The target is a UspA domain-containing protein from Alphaproteobacteria. Its binding site lies along a helix and the neighbouring strand.

Target sequence: MTSTVPGAGSGSDAVRRVYLVIVDETPESARALRFAARRALRTGADVHLLVLVPKGDFVTFGSVQATIEAEARDRAEMLASLAAGSLASESGLVPTISVKSGDGPTVVRHYLRDHPEVSALVIGAAGGPSPGPLASHFAAQAGTLPCVLMIVPGGADDARIDAVS

The starting binder is a nanobody: QVQLVESGGGLVQPGGSLRLSCAASGFTVSSKIMSWVRQAPGEGFEWVSSIFRSGNTVDGDSAKGRFTTSRDDAKNTLYLQMSNLQPEDTGVYYCATWSLSGGIFRLASWGQGTQVTVSS

Computed backbone of the complex, before any changes:
């Protein structure tokens, strides 16, 4: 669907490289977003945001299930709008935002298959002894990815991110 | 059809205040996440604030402490109260709705914008 915002949307046919940022509720995903926004601005690339909605582990029935799903949807939309706002402020671009639920690695692999324009997958790493399930999974699979993998430290503050992006 | 009409812009001196309005039709303002977005000449868009279905708001860095977003459900209208305006706040201010369709989340409907100019 085309945008009606003045000055939004390029009419250029030039192939643009894409940084794919995985967005979730973790603080390290915000570090990854800032990094990717700054890289995209400097390289003239676009940013795609993939918002992962976790599936609950609850056994749910009837109206309880509907309430849980509505709350998850509201949180996902809030997360997506905050990420889009940050990206627009950092880069001036209106991002492509996909909101998907399911197994994280599977969702990401499907996205990469469907979007060959993605040149880099950008994931935040938790600061503890484990970098988190997505970072761990894709680091182990990096040799077979169709794009570059960038893992951004969740412990880096804005000054550090800005120095290396 | 969804329509958004911004108003309330104008010329104001530094330190001044303005209240922008966004009159909505074709949907209920409380049924969608909505945002204020601005664009200075020759620049990209900057997110100003969002208001969620609950009525809770989140402000962008440039708006914190100076701008307040609110909603009047009875008038189906979104507001942006701006105070302590500075020349860097000059730009066209838009209200827009968010929608999620087919797994894609985007600012789907925009107004035509209202000009805010801050100069002495």
């Amino acid at each position: 669907m085309t945008s009606t915002v003045p000055g939004a949307g390029s009419g250029s046919d030039a192939v643009r490289r894409v940084y794919l940022v995985i967005v979730d509720e973790t603080p390290e995903s915000a570090r990854a977003l800032r990094f990717a926004a700054r890289r995209a601005l400097r390289t003239g690339a676009d940013v795609h945001l993939l918002v992962l909605v976790p599936k609950g582990d609850f056994v749910t029935f009837g109206s309880v299930q509907a309430t849980i799903e509505a709350e998850a949807r509201d949180r996902a939309e809030m997360l997506a709008s905050l990420a889009a706002g940050s990206l627009a402020s950092e880069s001036g671009l209106v991002p492509t935002i996909s909101v998907k639920s399911g197994d994280g690695p599977t969702v990401v692999r499907h996205y990469l298959r469907d979007h060959p324009e993605v040149s880099a997958l950008v994931i935040g790493a938790a600061g503890g002894p484990s970098p988190g399930p997505l970072a761990s999974h894709f680091a182990a699979q990096a040799g077979t990815l169709p794009c570059v993998l960038m893992i951004v430290p969740g412990g880096a503050d804005d000054a550090r991110i800005d120095a290396v992006s | 059809q969804v329509q958004l009409v911004e108003s309330g812009g104008g010329l104001v001196q530094p330190g001044g205040s303005l209240r922008l309005s966004c009159a909505a039709s074709g949907f209920t303002v409380s049924s969608k996440i909505m945002s204020w977005v601005r664009q200075a000449p020759g620049e990209g868009f900057e997110w100003v604030s969002s208001i969620f279905r609950s009525g809770n708001t989140v402000d962008g860095d440039s708006a914190k402490g100076r701008f307040t977003t609110s909603r009047d459900d009875a008038k189906n209208t979104l507001y942006l109260q701006m105070s302590n305006l500075q020349p860097e706040d000059t730009g066209v201010y838009y209200c827009a709705t968010w929608s999620l369709s087919g797994g894609i989340f985007r600012l789907a409907s925009w107004g035509q914008g209202t000009q805010v100019t801050v100069s002495s």

Residues are numbered sequentially along each chain, not by an antibody scheme. The site's helical part spans target D74 to E90, and its strand runs from I97 to K100. Every structure and every change in binding here is a computed prediction, unchecked by experiment.

Q: Does R53→F, in CDR2, disrupt the binder's association with the target?

A: Yes, predicted association is severely disrupted. In the starting design, binder R53 forms salt bridges with target D74 and E77, and with phenylalanine no reliable pose emerges. A neutral ring cannot pair with these acids, which probably explains the loss.

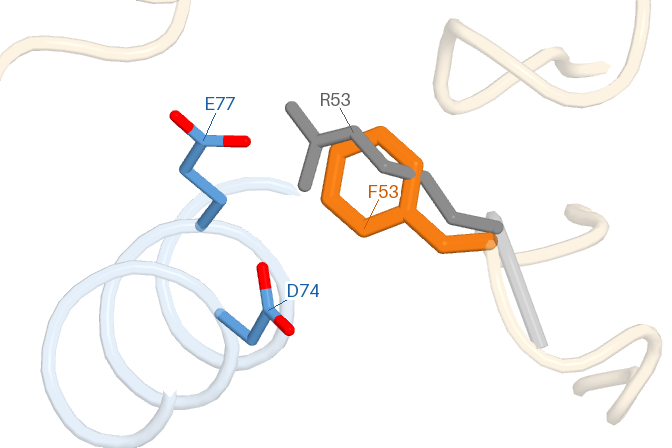
R53→F is overlaid on the earlier pose beside target D74 and E77, with the old side chain gray, the new one orange and target residues blue. Each close-up shows one of several predicted models, with close polar atoms joined by dashes; some don't hold up in repeat predictions, and the text doesn't count them.

Q: What is the predicted binding consequence of V58→W, in CDR2?

A: Negligible. Binder V58 rests against target L82, and tryptophan keeps that contact while also reaching target G85. The extra reach brings no clear benefit, so valine stays.

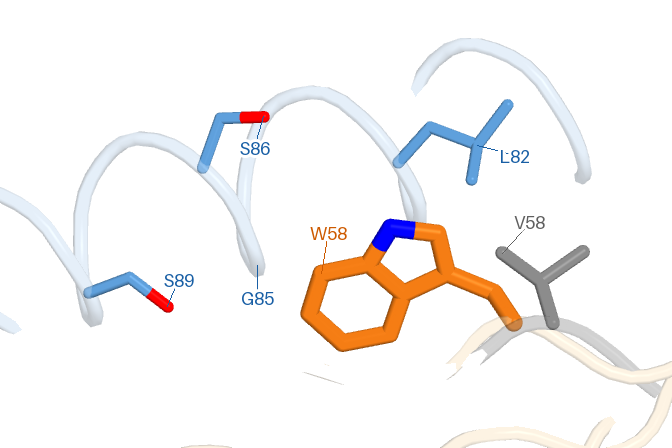
V58→W is shown with target L82, G85, S86 and S89.

Q: If S50→K were adopted in CDR2, would it be worth keeping?

A: No, predicted binding declines. Binder S50 only grazes target S81, and the lysine mutant cannot be placed with confidence. A long, charged side chain may be hard to accommodate so near the helix.

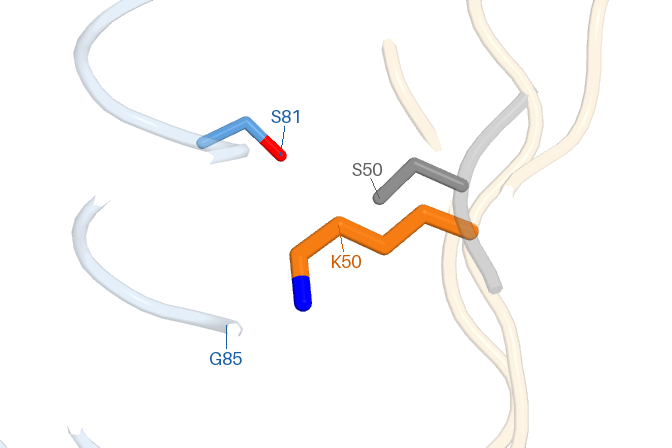
S50→K is shown with target S81 and G85.

Q: Does V58→L disrupt the binder's association with the target?

A: Yes, modelled association weakens. Leucine looks like a reasonable hydrophobic partner for target L82, which the binder's valine touches, yet the mutant's pose is uncertain. Since the larger tryptophan is tolerated, bulk alone does not explain this.

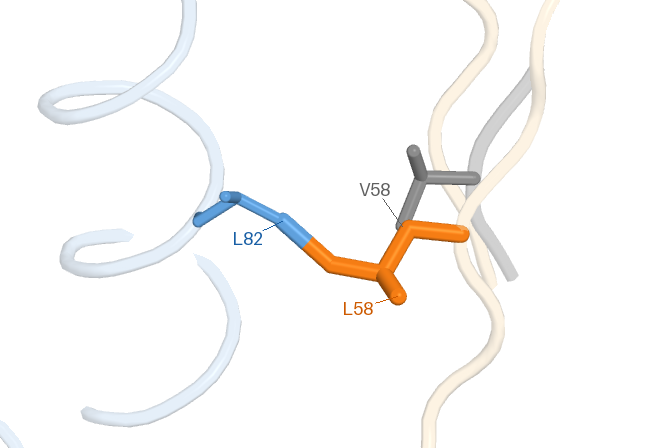
V58→L is shown with target L82.

Q: In brief, what is the predicted binding consequence of G103→L, in CDR3?

A: Steep decline. Binder G103 makes a backbone-to-backbone hydrogen bond with V99 on the target strand, and the mutant has no dependable pose. Lacking a side chain, glycine may allow a backbone shape or a close approach that leucine cannot.

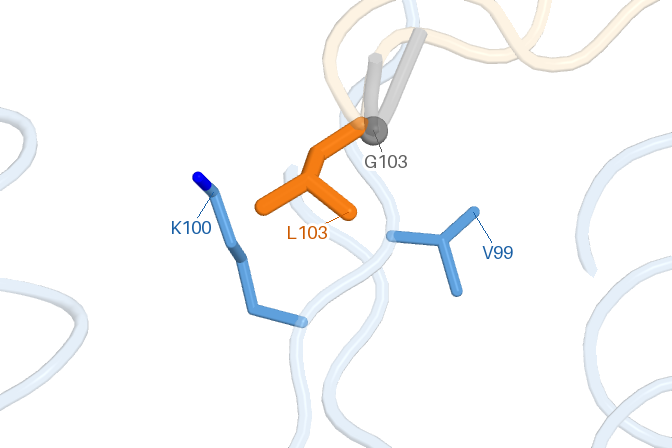
G103→L is shown with target V99 and K100.

Q: Would F105→K, in CDR3, be worth keeping for binding purposes?

A: No, predicted binding falls sharply. Binder F105 sits between helix and strand, against target E77, A80, S81, I97 and V99, and its backbone hydrogen-bonds to that of I97. Lysine yields no convincing complex, probably because a flexible, charged chain fills this largely nonpolar space poorly.

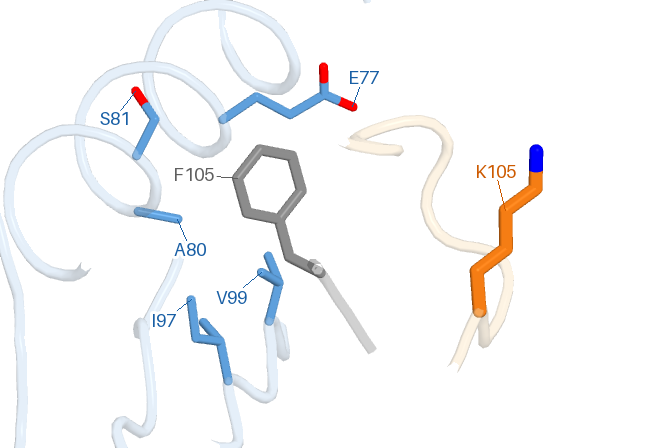
F105→K is overlaid on the earlier pose with target E77, A80, S81, I97 and V99.

Q: Does G103→K disrupt association with the target?

A: Yes, the predicted disruption is severe. The binder loses the well-defined pose in which its glycine bonds to target V99. Charged lysine fares like nonpolar leucine, suggesting that the trouble is having a side chain here at all.

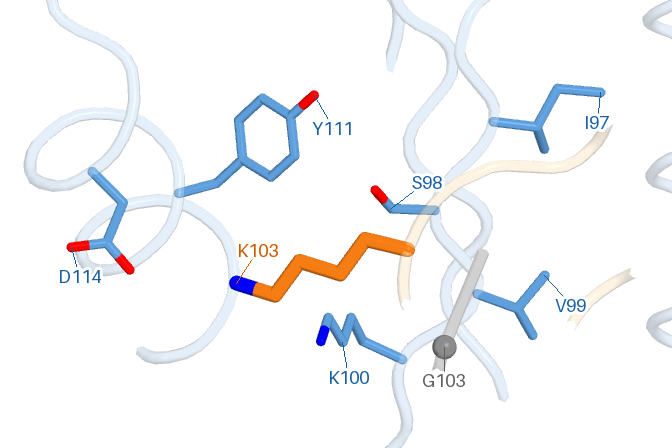
G103→K is overlaid on the earlier pose with target I97 to K100, Y111 and D114.

Q: How would you sum up the predicted binding consequence of F105→P?

A: A large decline. Proline has neither the aromatic ring that spans the target's helix and strand nor a backbone NH to donate. The mutant cannot be positioned reliably, and both the packing and the pairing with target I97 plausibly suffer.

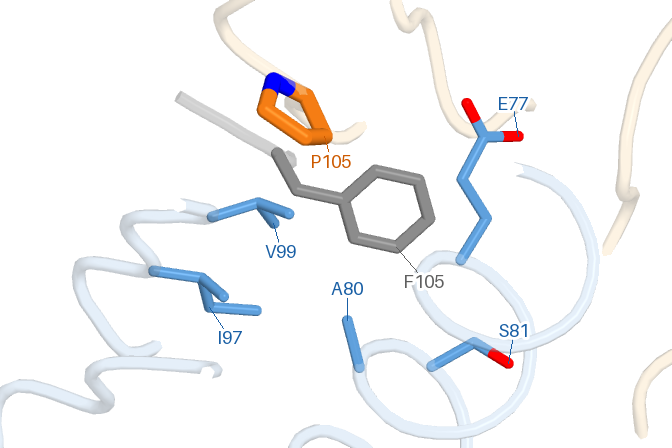
F105→P is overlaid on the earlier pose with target E77, A80, S81, I97 and V99.

Q: If G102→D were adopted in CDR3, would it be worth keeping?

A: Yes, predicted binding improves, and this mutant replaces the starting design as the running best. Binder G102 brushes target K100, while the aspartate makes no lasting contact with the target. Attraction to that lysine or a steadier loop is possible, but the contacts do not explain the gain.

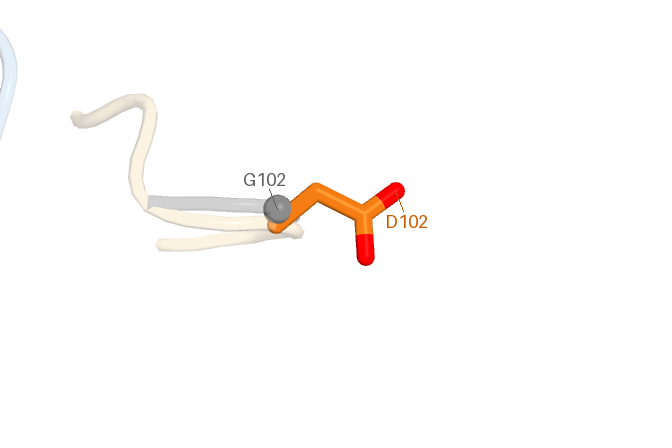
G102→D is shown with no target residue near enough to draw.

Q: Does F105→N, added to the running best, disrupt association?

A: Yes, modelled association is far weaker. Small, polar asparagine gives no trustworthy pose. Its backbone could in principle still bond to target I97, so the likely cause is the lost packing of the phenylalanine ring against helix and strand.

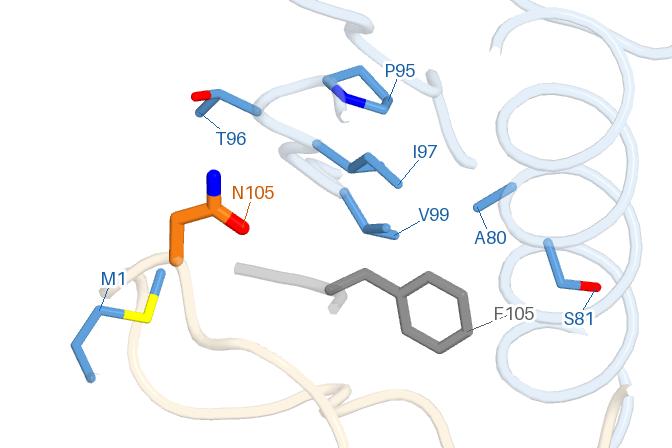
F105→N is overlaid on the earlier pose with target residues including A80, S81, I97 and V99.

Q: In brief, what is the predicted binding consequence of R53→H?

A: Sharp decline. Histidine is shorter than arginine and mostly uncharged at neutral pH, and the binder's placement becomes uncertain. As with phenylalanine, losing the salt bridges to target D74 and E77 is the probable reason.

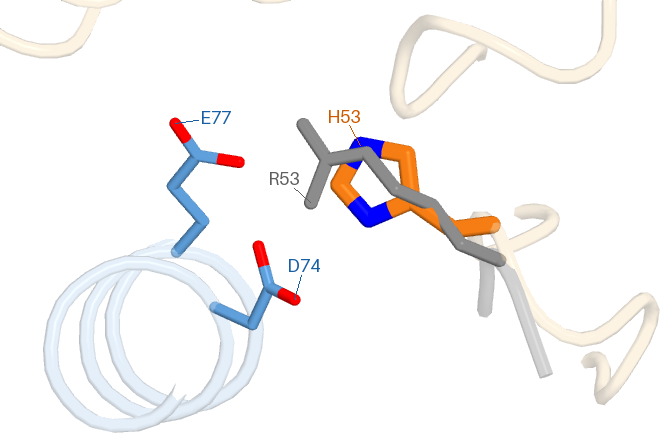
R53→H is shown with target D74 and E77.

Q: Would V58→A be worth keeping for binding purposes?

A: Yes, computed binding improves, and the replacement joins G102→D in the running best. Alanine only skims target L82, where valine packs against it. With tryptophan neutral and leucine worse, there is no simple trend with size, and the contacts leave the gain unexplained.

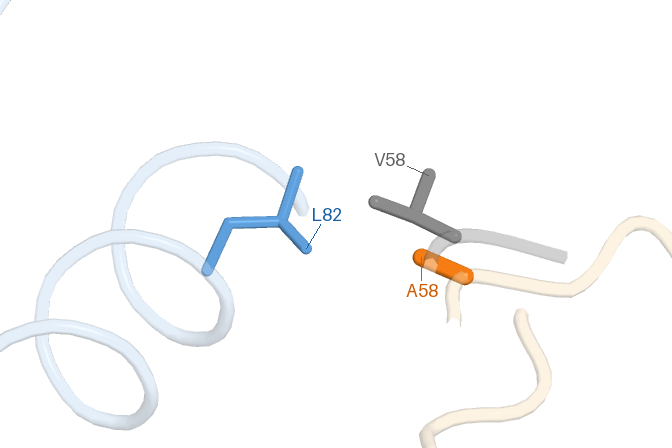
V58→A is shown with target L82.

Q: Does F52→M, in CDR2, disrupt the binder's association with the target?

A: Yes, predicted association weakens, so phenylalanine stays. Binder F52 lies against target M78 and L82, whereas methionine meets D74, E77 and M78 in a shifted pose. Binder R53 loses its salt bridge to target D74 and comes near the like-charged target R73. Binder I33 and W98 also lose their packing against target M78 and S81, respectively. These costs seem to outweigh new packing of binder A58 against target L82 and binder W98 against target V94.

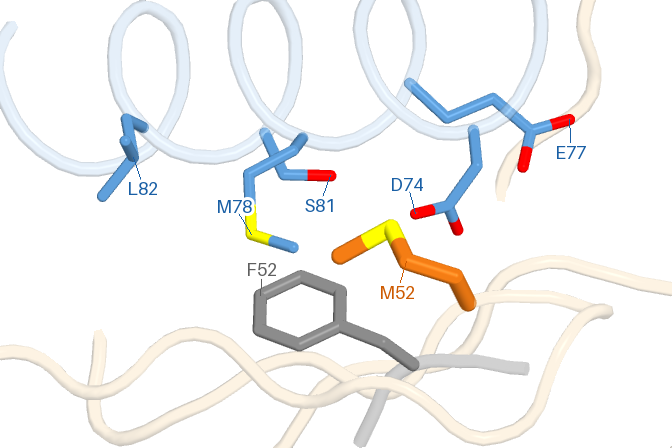
F52→M is shown with target D74, E77, M78, S81 and L82.

Q: What is the predicted binding consequence of F52→S?

A: Improvement. Serine gives up the contact with target L82 but keeps M78 and adds a hydrogen bond to D74. Binder S50 now packs against target M78 and hydrogen-bonds to S81, and the backbone of binder R53 bonds to target D74, although binder W98 loses touch with target A84. A small polar residue may let CDR2 settle against the helix in a way that phenylalanine and methionine do not. The replacement enters the running best.

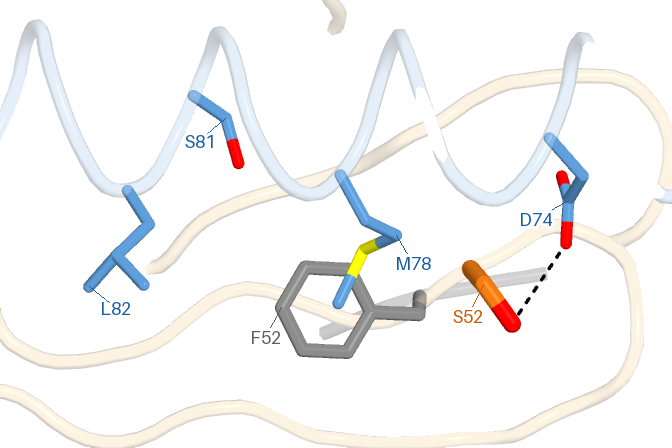
F52→S is shown with target D74, M78, S81 and L82.

Q: If G103→I were adopted, would it be worth keeping?

A: No, predicted binding drops steeply, and no credible pose is found. Like leucine and lysine, isoleucine probably interferes with the backbone pairing between the binder's glycine and target V99.

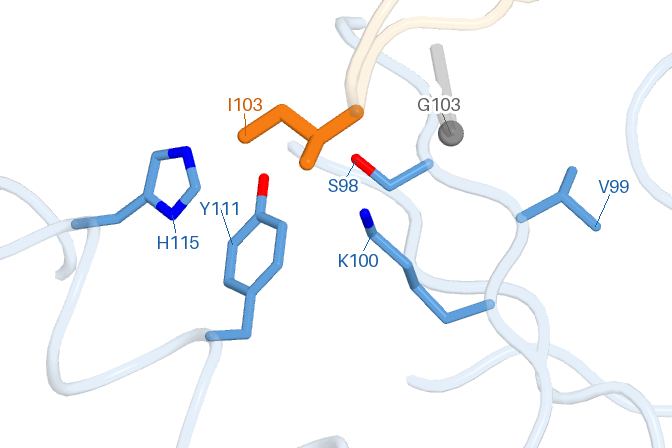
G103→I is shown with target S98, V99, K100, Y111 and H115.

The best design overall carries F52→S/V58→A/G102→D. It is predicted to bind far better than the start, and its interface is modelled with confidence.

Final sequence: QVQLVESGGGLVQPGGSLRLSCAASGFTVSSKIMSWVRQAPGEGFEWVSSISRSGNTADGDSAKGRFTTSRDDAKNTLYLQMSNLQPEDTGVYYCATWSLSDGIFRLASWGQGTQVTVSS

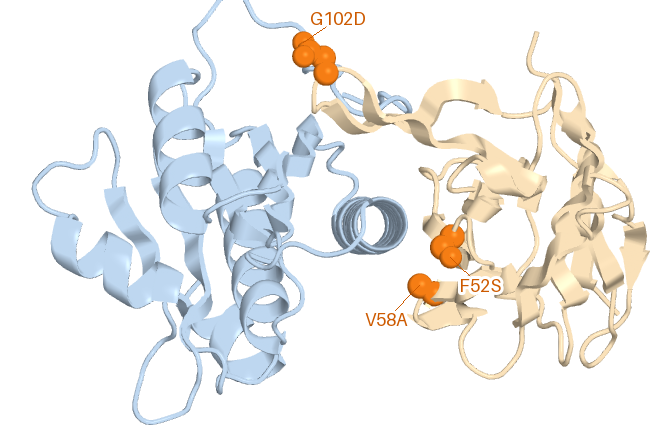
The final complex is shown with the target pale blue, the binder pale orange and the side chains of F52→S/V58→A/G102→D as orange spheres.

Against this target, the predictions favor a binder that holds both helix and strand. It needs arginine at 53 for target D74 and E77, glycine at 103 for backbone pairing with target V99, and a phenylalanine ring at 105 between the two elements. Serines at binder 50 and 52 supply hydrogen bonds along the helix. Alanine at 58 and aspartate at 102 are favored too, for unclear reasons. Binder I33, W47, W98, L100 and W110 add modelled packing, though no mutant tests them.

The predictions argue against removing the charge at binder 53, adding a bulky side chain at 103, or putting a polar residue or proline at 105. Lysine at 50, methionine at 52 and leucine at 58 carry smaller predicted costs and are also best avoided.